A tyrosine near the C-terminus of 30S ribosomal protein S15 from Candidatus Comchoanobacteraceae sits between two arginines, an aromatic ring amid positive charge. Its strand and the neighboring helices form the site addressed here by an antibody Fv. All structures are computed, and every verdict on binding comes from a prediction rather than an experiment.

The target sequence is: MSTDNQNIDISAYKRSENDCGSPEYQIAKLTKQIAELTGHCQQNKKDKSAIKGMVSRVNKRKKLLKYLYNTSYSTFTKIVKELKIRYRIAQ

The starting antibody is: VH: EVQLVESGGGLVQPGGSLRLSCVASGFTLSEFIMNWVRQAPGKGLEWLSYIRPDGNNIYYADSVKGRFTISRDNAKNSMYLQMNSLRAEDTAVYYCVRQGLVFDEDNEALLTISWGQGTLVTVSS VL: DIVMTQSPLSLPVTPGEPASISCRSSQSLSSEIFIPVDWYLQKPGQSPQLLIYLTSDRYSGVPDRFSGSGSGTDFTLKISRVEAEDVGVYYCMQHSRRFTFGQGTRLEIK

Predicted structure:
């Protein structure tokens, strides 16, 4: 699962060739980076800088996912499935 | 604990006005899509309005457009529905409904739709 | 707006027998993984409570005798064995954009 996310083609999530800021593009980019850092941190458990970097990216992605859900439900559902982001329903 | 408490319902004459309040606790209201939904006696559920976190996305059902105004006050963690030019057909229980995405301690996305208990508005001579 | 049409509107059921409620949308609601159709039960005197979300996923604590399915424009809630506590009005709702609700199906014990 995380290894598969290291192979994401993030350019596929651009709205246009010049897109560098769309939420779905940023989420895809962060997901790839998180997968790469997860692999590194598993092999280098004492690298606190890499662990902080991974946590920072997870938190940034969460904020973008909330924004995307609130603004474009269809894009949110597509990217959650394609990037295999885990979810459940709570009351 | 997530809670939504509606208040401000009551008896009003046709043509009158009421302001409903929805006070939220356990979450930051301005981070969620907040909805008003009503149910007339013996009838089904009717969506009325929402306000989205980005501030400029406010929408109304045609049945209330021009008469009802949704708003929020972030300092009081509250949402409001100002209801003007009330008609008999506006008689209903009014629900505050939270809609949004949160993340749990394991960083799993949680899709939420949460309802308050409702406040009764009766429009009658 | 997307119109949700339920059938039947009244559903008398003998306890222990199955029940099935249909909901049809005026537009296709398919997405590849999240079909944004939920089912609610409103018991007498209560607020609506969630049973099924995203077409087929049971909410926590909902008995496994409740199931949902569907795609495109056609959605179904099934109760494999109706119990007395299942009495109330069942609503389908879509939330791909604004909420819209079906008219409700009143389930009664006969």
């Amino acid at each position: 699962m995380s290894t598969d996310n290291q192979n994401i083609d993030i350019s596929a999530y651009k709205r246009s060739e010049n897109d560098c800021g769309s939420p779905e593009y940023q989420i895809a980019k962060l997901t790839k980076q998180i997968a790469e850092l997860t692999g590194h941190c598993q092999q280098n458990k004492k690298d606190k800088s890499a662990i902080k970097g991974m946590v920072s990216r997870v938190n940034k992605r969460k904020k973008l996912l909330k924004y995307l859900y609130n603004t474009s439900y269809s894009t949110f559902t597509k990217i959650v499935k394609e990037l295999k982001i885990r979810y459940r329903i709570a009351q | 604990e997530v809670q939504l408490v509606e208040s401000g319902g009551g008896l009003v004459q046709p043509g009158g006005s009421l302001r409903l309040s929805c006070v939220a606790s356990g979450f930051t209201l301005s981070e969620f899509i907040m909805n008003w939904v009503r149910q007339a006696p013996g009838k089904g559920l009717e969506w009325l309005s929402y306000i989205r976190p980005d501030g400029n996305n406010i929408y109304y059902a045609d049945s209330v457009k021009g008469r009802f105004t949704i708003s929020r006050d972030n300092a009081k963690n509250s949402m409001y529905l100002q209801m003007n030019s009330l008609r008999a057909e506006d008689t209903a229980v009014y629900y505050c409904v939270r809609q949004g995405l949160v993340f749990d301690e394991d960083n799993e996305a949680l899709l939420t739709i949460s309802w308050g208990q409702g406040t009764l508005v009766t429009v009658s001579s | 707006d997307i119109v949700m049409t339920q059938s039947p509107l009244s559903l008398p059921v003998t306890p222990g027998e199955p029940a099935s409620i249909s909901c049809r949308s005026s537009q296709s609601l398919s997405s590849e993984i999240f079909i944004p159709v939920d089912w609610y039960l409103q018991k007498p005197g209560q607020s609506p409570q969630l049973l099924i979300y995203l077409t087929s996923d049971r909410y926590s604590g909902v008995p496994d005798r409740f199931s949902g399915s569907g795609s495109g424009t056609d959605f179904t809630l099934k109760i494999s064995r109706v119990e007395a506590e299942d009495v109330g009005v069942y609503y389908c709702m879509q939330h791909s954009r604004r909420f819209t609700f079906g008219q409700g199906t009143r389930l009664e014990i006969k």

Numbering runs sequentially along each chain. Residues marked heavy or light belong to the antibody, and unmarked contact partners to the target. Initially, the heavy CDR3 loop pairs backbones with the target from Arg86 to Ala90 and lays side chains against Leu65, Tyr69 and Phe76.

The first candidate combines heavy R52Y in CDR2 with heavy A109L in CDR3. Arg52 only brushes target Asn70 and Thr71, while Ala109 rests on Tyr87 and pairs with the strand. The combination is predicted to strengthen binding and becomes the current lead. Heavy Tyr52 lies against Asn70, and heavy Leu109 keeps the pairing while reaching Phe76 and Val80. Filling this hydrophobic patch plausibly helps, although heavy Leu111 loses contacts and neither substitution is tested alone.

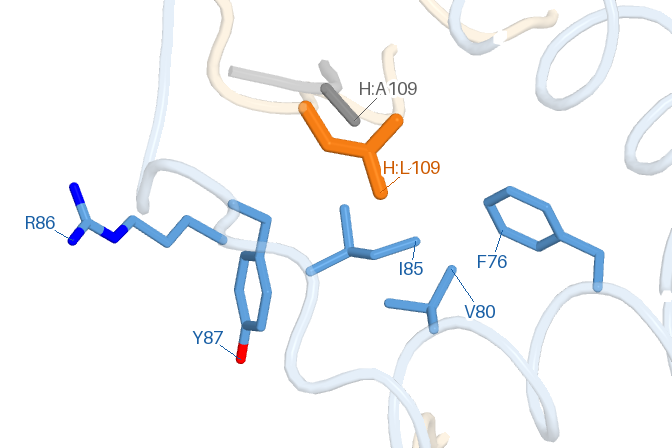
Heavy A109L with target Phe76, Val80 and Tyr87, showing the old side chain in gray, the new in orange and the target in blue. Dashes in these pictures mark polar contacts in a single prediction; only those that persist from model to model count as bonds in the text.

Next come heavy E31D and I113V. Glu31, in CDR1, forms a salt bridge with target Lys66, whereas Ile113, in CDR3, has no steady partner. The calculation favors this candidate, and both substitutions are kept. In a shifted pose, the shorter heavy Asp31 bridges to Lys63 as well as Lys66, and the light chain gains hydrogen bonds to Arg88 and Gln91. Either effect could contribute.

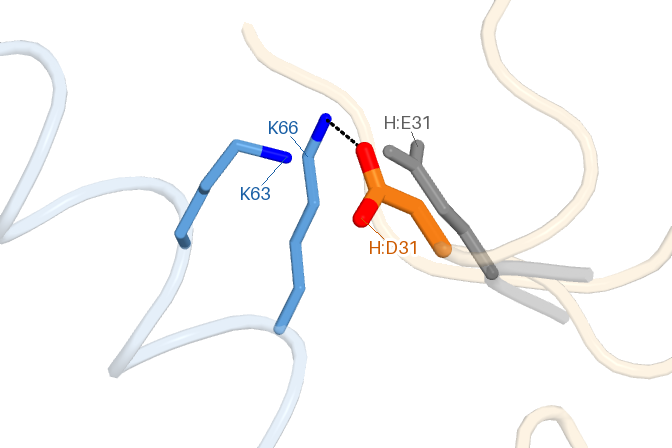
Heavy E31D with target Lys63 and Lys66.

Heavy L110V and V113I, a reversion, are joined by light Y59A in CDR2. Of the old residues, only heavy Leu110 has a steady contact, with target Arg88. Expected to enhance affinity, this candidate becomes the lead. The pose moves again: heavy Val110 retains Arg88, light Ala59 meets Ile89, and heavy Leu111 and Ile113 gain backbone hydrogen bonds to Arg88 and Ala90, respectively. Valine and isoleucine suit extended strands, and longer pairing may outweigh the loss of heavy Asp31's bridge to Lys63.

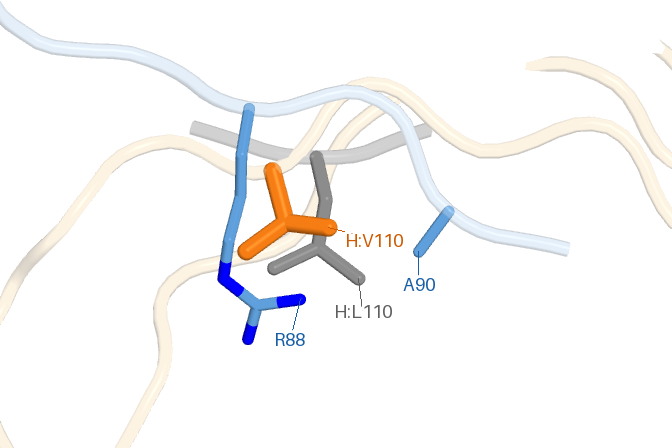
Heavy L110V with target Arg88 and Ala90.

The following candidate carries heavy I58T, L101V and T112V with light I33L. Heavy Leu101 nestles against target Lys66, Tyr69 and Phe76, heavy Thr112 grazes Ala90, light Ile33 grazes Glu82, and heavy Ile58 has no steady partner. The set is superior by the score and is carried forward. Heavy Val101 and Val112 keep their predecessors' partners, while light Leu33 drifts clear, so the contacts do not explain the gain.

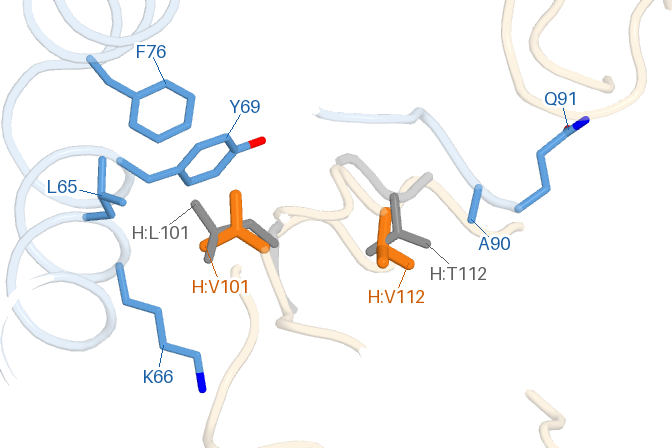
Heavy L101V and T112V with target Leu65, Lys66, Tyr69, Phe76, Ala90 and Gln91.

Heavy G100N, V101A and F103V all alter CDR3. Gly100 skims target Tyr69, Val101 touches Lys66, Tyr69 and Phe76, and Phe103 covers Lys62 and Leu65. Binding is predicted to weaken greatly, and the lead stands. No reliable pose emerges. Shrinking the hydrophobic side chains may leave the helix uncovered, or the loop may need glycine's flexibility.

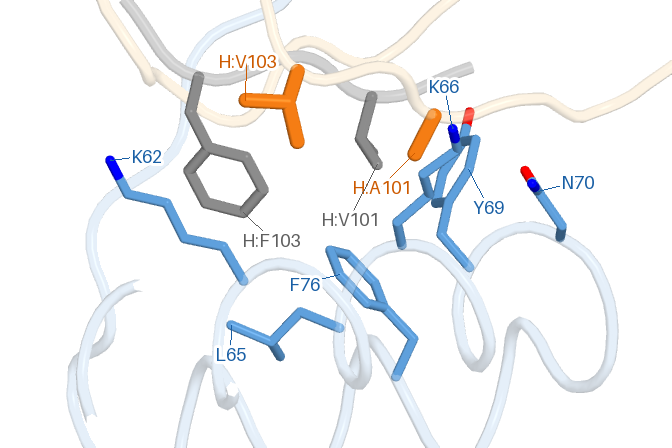
Heavy V101A and F103V with target Lys62, Leu65, Lys66, Tyr69 and Phe76.

Heavy F103L is paired with light L54V in CDR2, replacing the ring on target Lys62 and Leu65 and a leucine on Thr77. The result is far inferior by the score and is discarded. Heavy Leu103 misses Leu65, light Val54 merely brushes Tyr87, and heavy Glu108 loses its salt bridge to Arg88. Both smaller replacements at heavy 103 thus accompany large predicted losses, suggesting that the ring's reach matters.

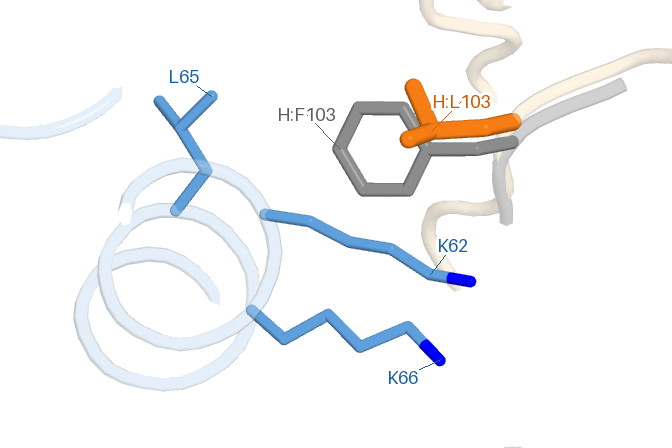
Heavy F103L with target Lys62, Leu65 and Lys66.

Light D57W and H95F replace a CDR2 aspartate hydrogen-bonded to target Tyr87 and a CDR3 histidine resting on Tyr73. They are predicted to be tolerated, with no clear gain, so the lead is unchanged. Light Trp57 settles on Ile89, and light Phe95 keeps Tyr73. New packing may offset the lost hydrogen bond and the loss of heavy Glu108's salt bridge.

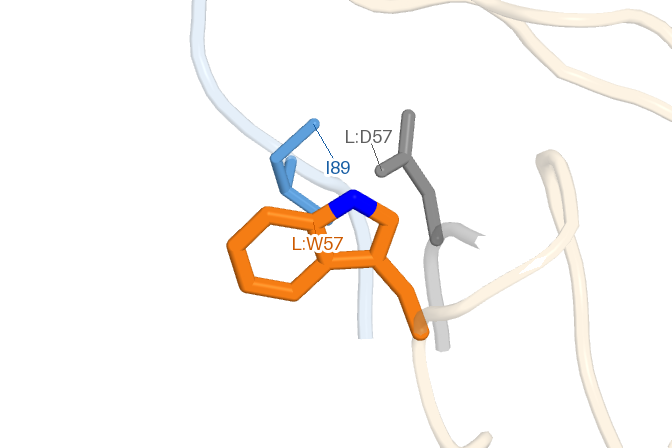
Light D57W with target Ile89, the old binder laid onto the new pose.

Another candidate combines heavy V102Y and E108Y with light F34H and D57S. Heavy Val102 has no steady partner, heavy Glu108 bridges to target Arg88, light Phe34 touches Thr77, and light Asp57 bonds to Tyr87. The calculation disfavors the set, which is dropped. Heavy Tyr108 hydrogen-bonds to Arg86, heavy Tyr102 grazes Lys66, light His34 meets Tyr87, and light Ser57 makes no steady contact. Heavy Asp106 takes up a bridge to Arg88, so the cost may lie less in charge than in heavy Val101 and Leu111 slipping off Phe76 and Tyr87, respectively.

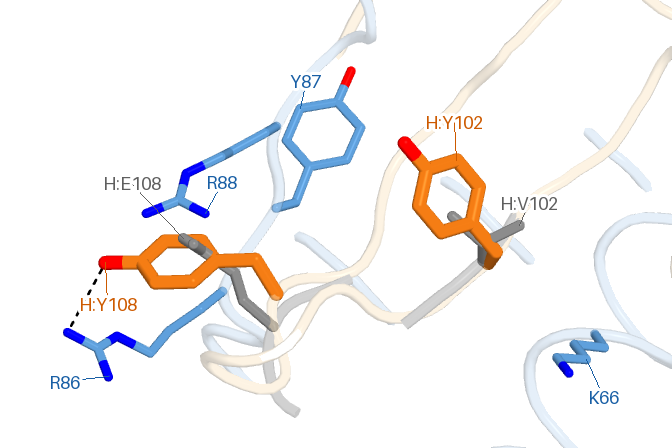
Heavy E108Y and V102Y with target Lys66, Arg86, Tyr87 and Arg88.

Heavy Y52A and V112Q accompany light A59F. The old residues lie on target Asn70, graze Ala90 and graze Ile89, respectively. This candidate is expected to reduce affinity and is not kept. Light Phe59 gains Ala90 and heavy Gln112 still skims it, but heavy Ala52 no longer reaches Asn70, and heavy Leu109 leaves Val80. The lost packing is a plausible cause.

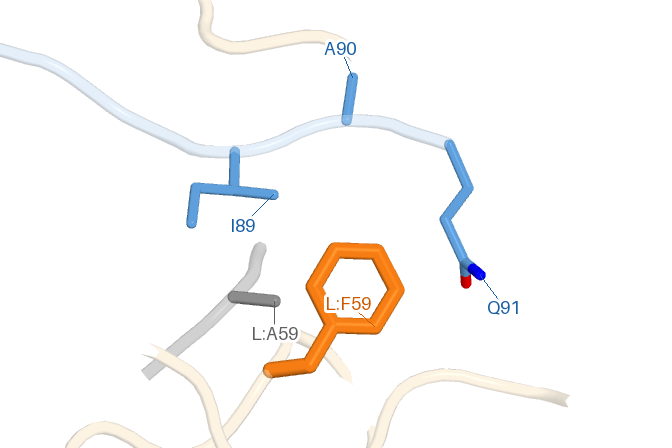
Light A59F with target Ile89, Ala90 and Gln91.

Heavy Y52L and L109F are tried with light D57E. Heavy Tyr52 covers target Asn70, heavy Leu109 sits among Phe76, Val80 and Tyr87, and light Asp57 bonds to Tyr87. The change is predicted to be severely damaging, and the lead remains. Heavy Leu52 scarcely reaches Asn70, and light Glu57 loses the hydrogen bond. Heavy Phe109 adds Ile85 and Arg86, yet heavy Val101, Glu108 and Leu111 all lose contacts, as though the larger ring displaces its neighbors.

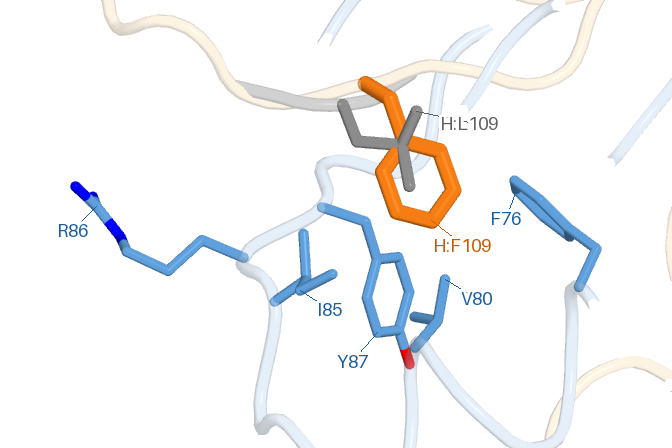
Heavy L109F with target Phe76, Val80, Ile85, Arg86 and Tyr87.

Heavy P53E and R98K come with light E32F. Heavy Pro53 and Arg98 lightly touch target Asn70 and Gln91, respectively, while light Glu32 has no steady partner. Predicted binding weakens, so the candidate is set aside. Heavy Glu53 gains a salt bridge to Lys66, light Phe32 meets Tyr73 and Ser74, and heavy Lys98 loses touch. The gains apparently fail to repay contacts lost at Val80, Tyr87 and Gln91.

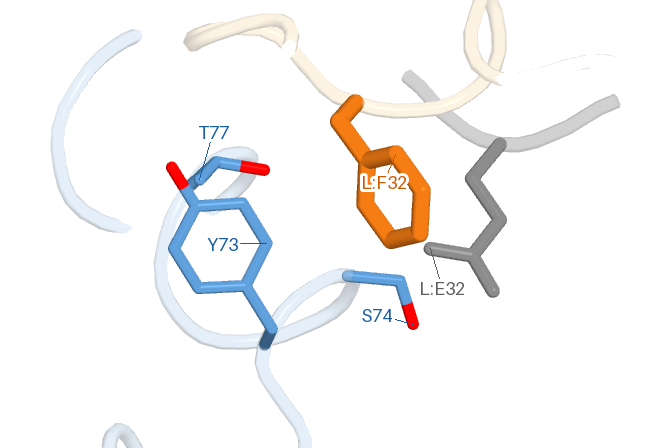
Light E32F with target Tyr73, Ser74 and Thr77, the old binder laid onto the new pose.

Heavy I33Y and V112I enlarge residues that only skim the target, the former at Tyr69 and Asn70, the latter at Ala90. The pair is inferior by the score and is not adopted. Heavy Tyr33 now lies against both its partners and hydrogen-bonds to their backbone, while heavy Ile112 still grazes Ala90. These contacts do not account for the decline.

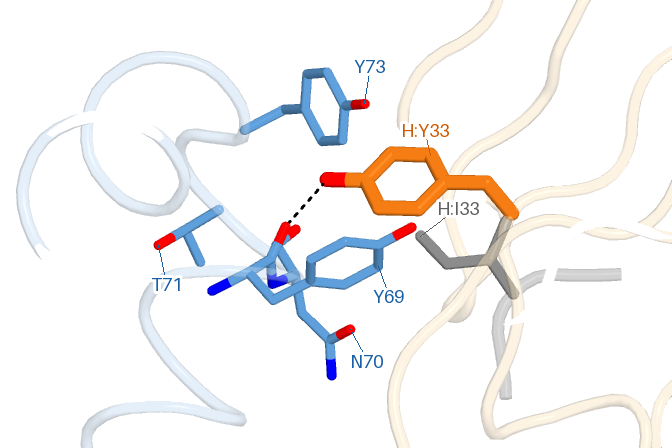
Heavy I33Y with target Tyr69, Asn70, Thr71 and Tyr73.

Heavy L111K is combined with light Y53L in the framework. Heavy Leu111 contacts target Phe76 and Tyr87 and pairs with the strand, while light Tyr53 bonds to Tyr73 and touches Ile89. The calculation strongly disfavors this candidate, leaving the lead in place. Heavy Lys111 keeps only the backbone bond to Arg88, and light Leu53 keeps only Ile89. A positive charge probably suits this aromatic patch poorly, and the missing hydroxyl may add to the cost.

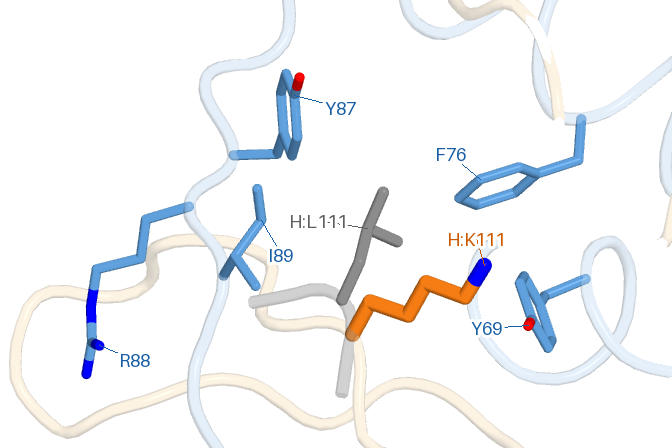
Heavy L111K with target Tyr69, Phe76, Tyr87, Arg88 and Ile89.

Heavy D104Q and light L33D replace an aspartate bridged to target Arg88 and a leucine with no steady partner. Affinity is expected to fall, and neither is retained. Neutral heavy Gln104 only brushes Arg88, light Asp33 finds no partner, and heavy Leu109 loses Phe76. The missing salt bridge is a likely contributor.

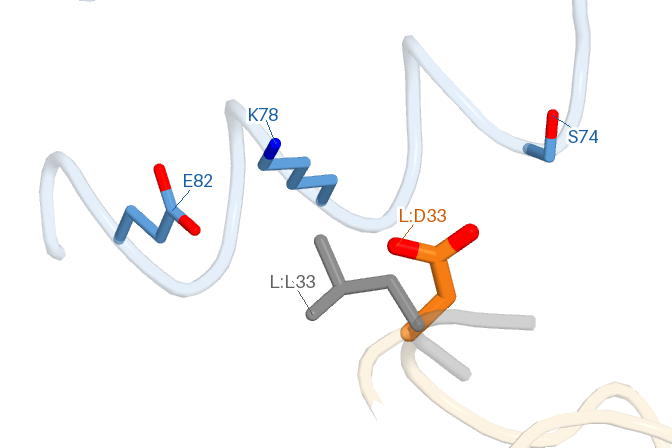
Light L33D with target Ser74, Lys78 and Glu82.

Heavy L109E and L111P replace leucines that both pair with the strand and contact target Phe76 and Tyr87. They are predicted to be highly damaging and are rejected. The complex has no dependable pose. Glutamate would bring charge into a hydrophobic patch, and proline lacks the backbone NH that strand pairing uses, so either could be responsible.

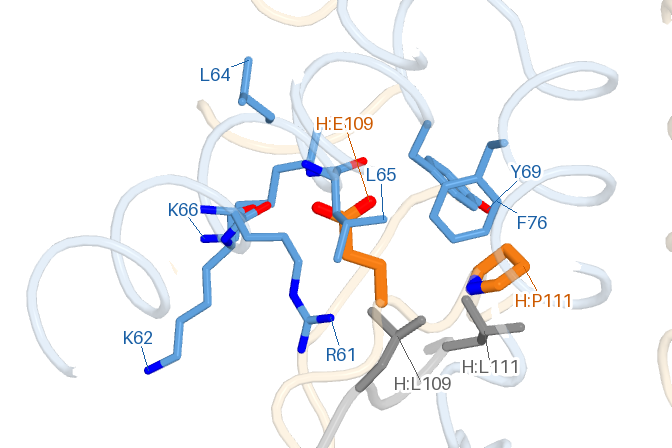
Heavy L109E and L111P with target Leu65, Tyr69 and Phe76, the variant laid onto the earlier design's pose.

The best design is therefore the fourth candidate, far superior to the start by the score and with a confidently predicted interface. It carries heavy E31D, R52Y, I58T, L101V, A109L, L110V and T112V, with light I33L and Y59A.

Its sequence is: VH: EVQLVESGGGLVQPGGSLRLSCVASGFTLSDFIMNWVRQAPGKGLEWLSYIYPDGNNTYYADSVKGRFTISRDNAKNSMYLQMNSLRAEDTAVYYCVRQGVVFDEDNELVLVISWGQGTLVTVSS VL: DIVMTQSPLSLPVTPGEPASISCRSSQSLSSELFIPVDWYLQKPGQSPQLLIYLTSDRASGVPDRFSGSGSGTDFTLKISRVEAEDVGVYYCMQHSRRFTFGQGTRLEIK

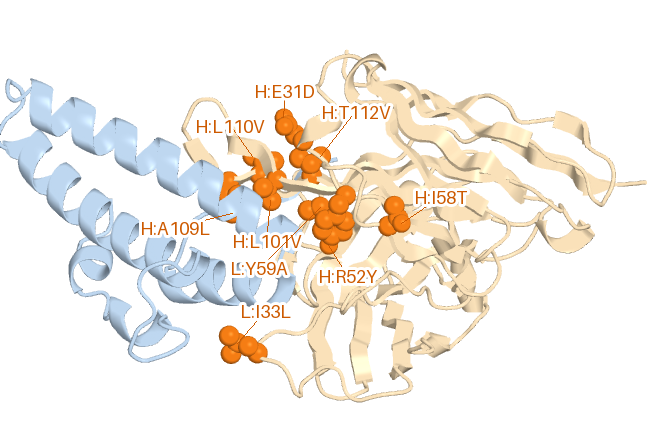
The final complex, with the target pale blue, the binder pale orange and side chains that differ from the start as orange spheres.

For this target, the predictions favor a heavy CDR3 that pairs with the backbone at Arg88 and Ala90 while anchoring leucines at heavy 109 and 111 in the patch formed by Phe76, Val80 and Tyr87. Along the helix, they favor valine at heavy 101 against Tyr69, phenylalanine at heavy 103 over Lys62 and Leu65, and tyrosine at heavy 52 on Asn70. Acids at heavy 104 and 108 complement target Arg88, and light Tyr53 contacts Tyr73 and Ile89. Because substitutions were always grouped, these preferences are inferences. The calculations argue against charge, proline or excess bulk at the leucine anchors, against smaller side chains at heavy 52 and 103, and against new peripheral contacts made at the expense of the central packing.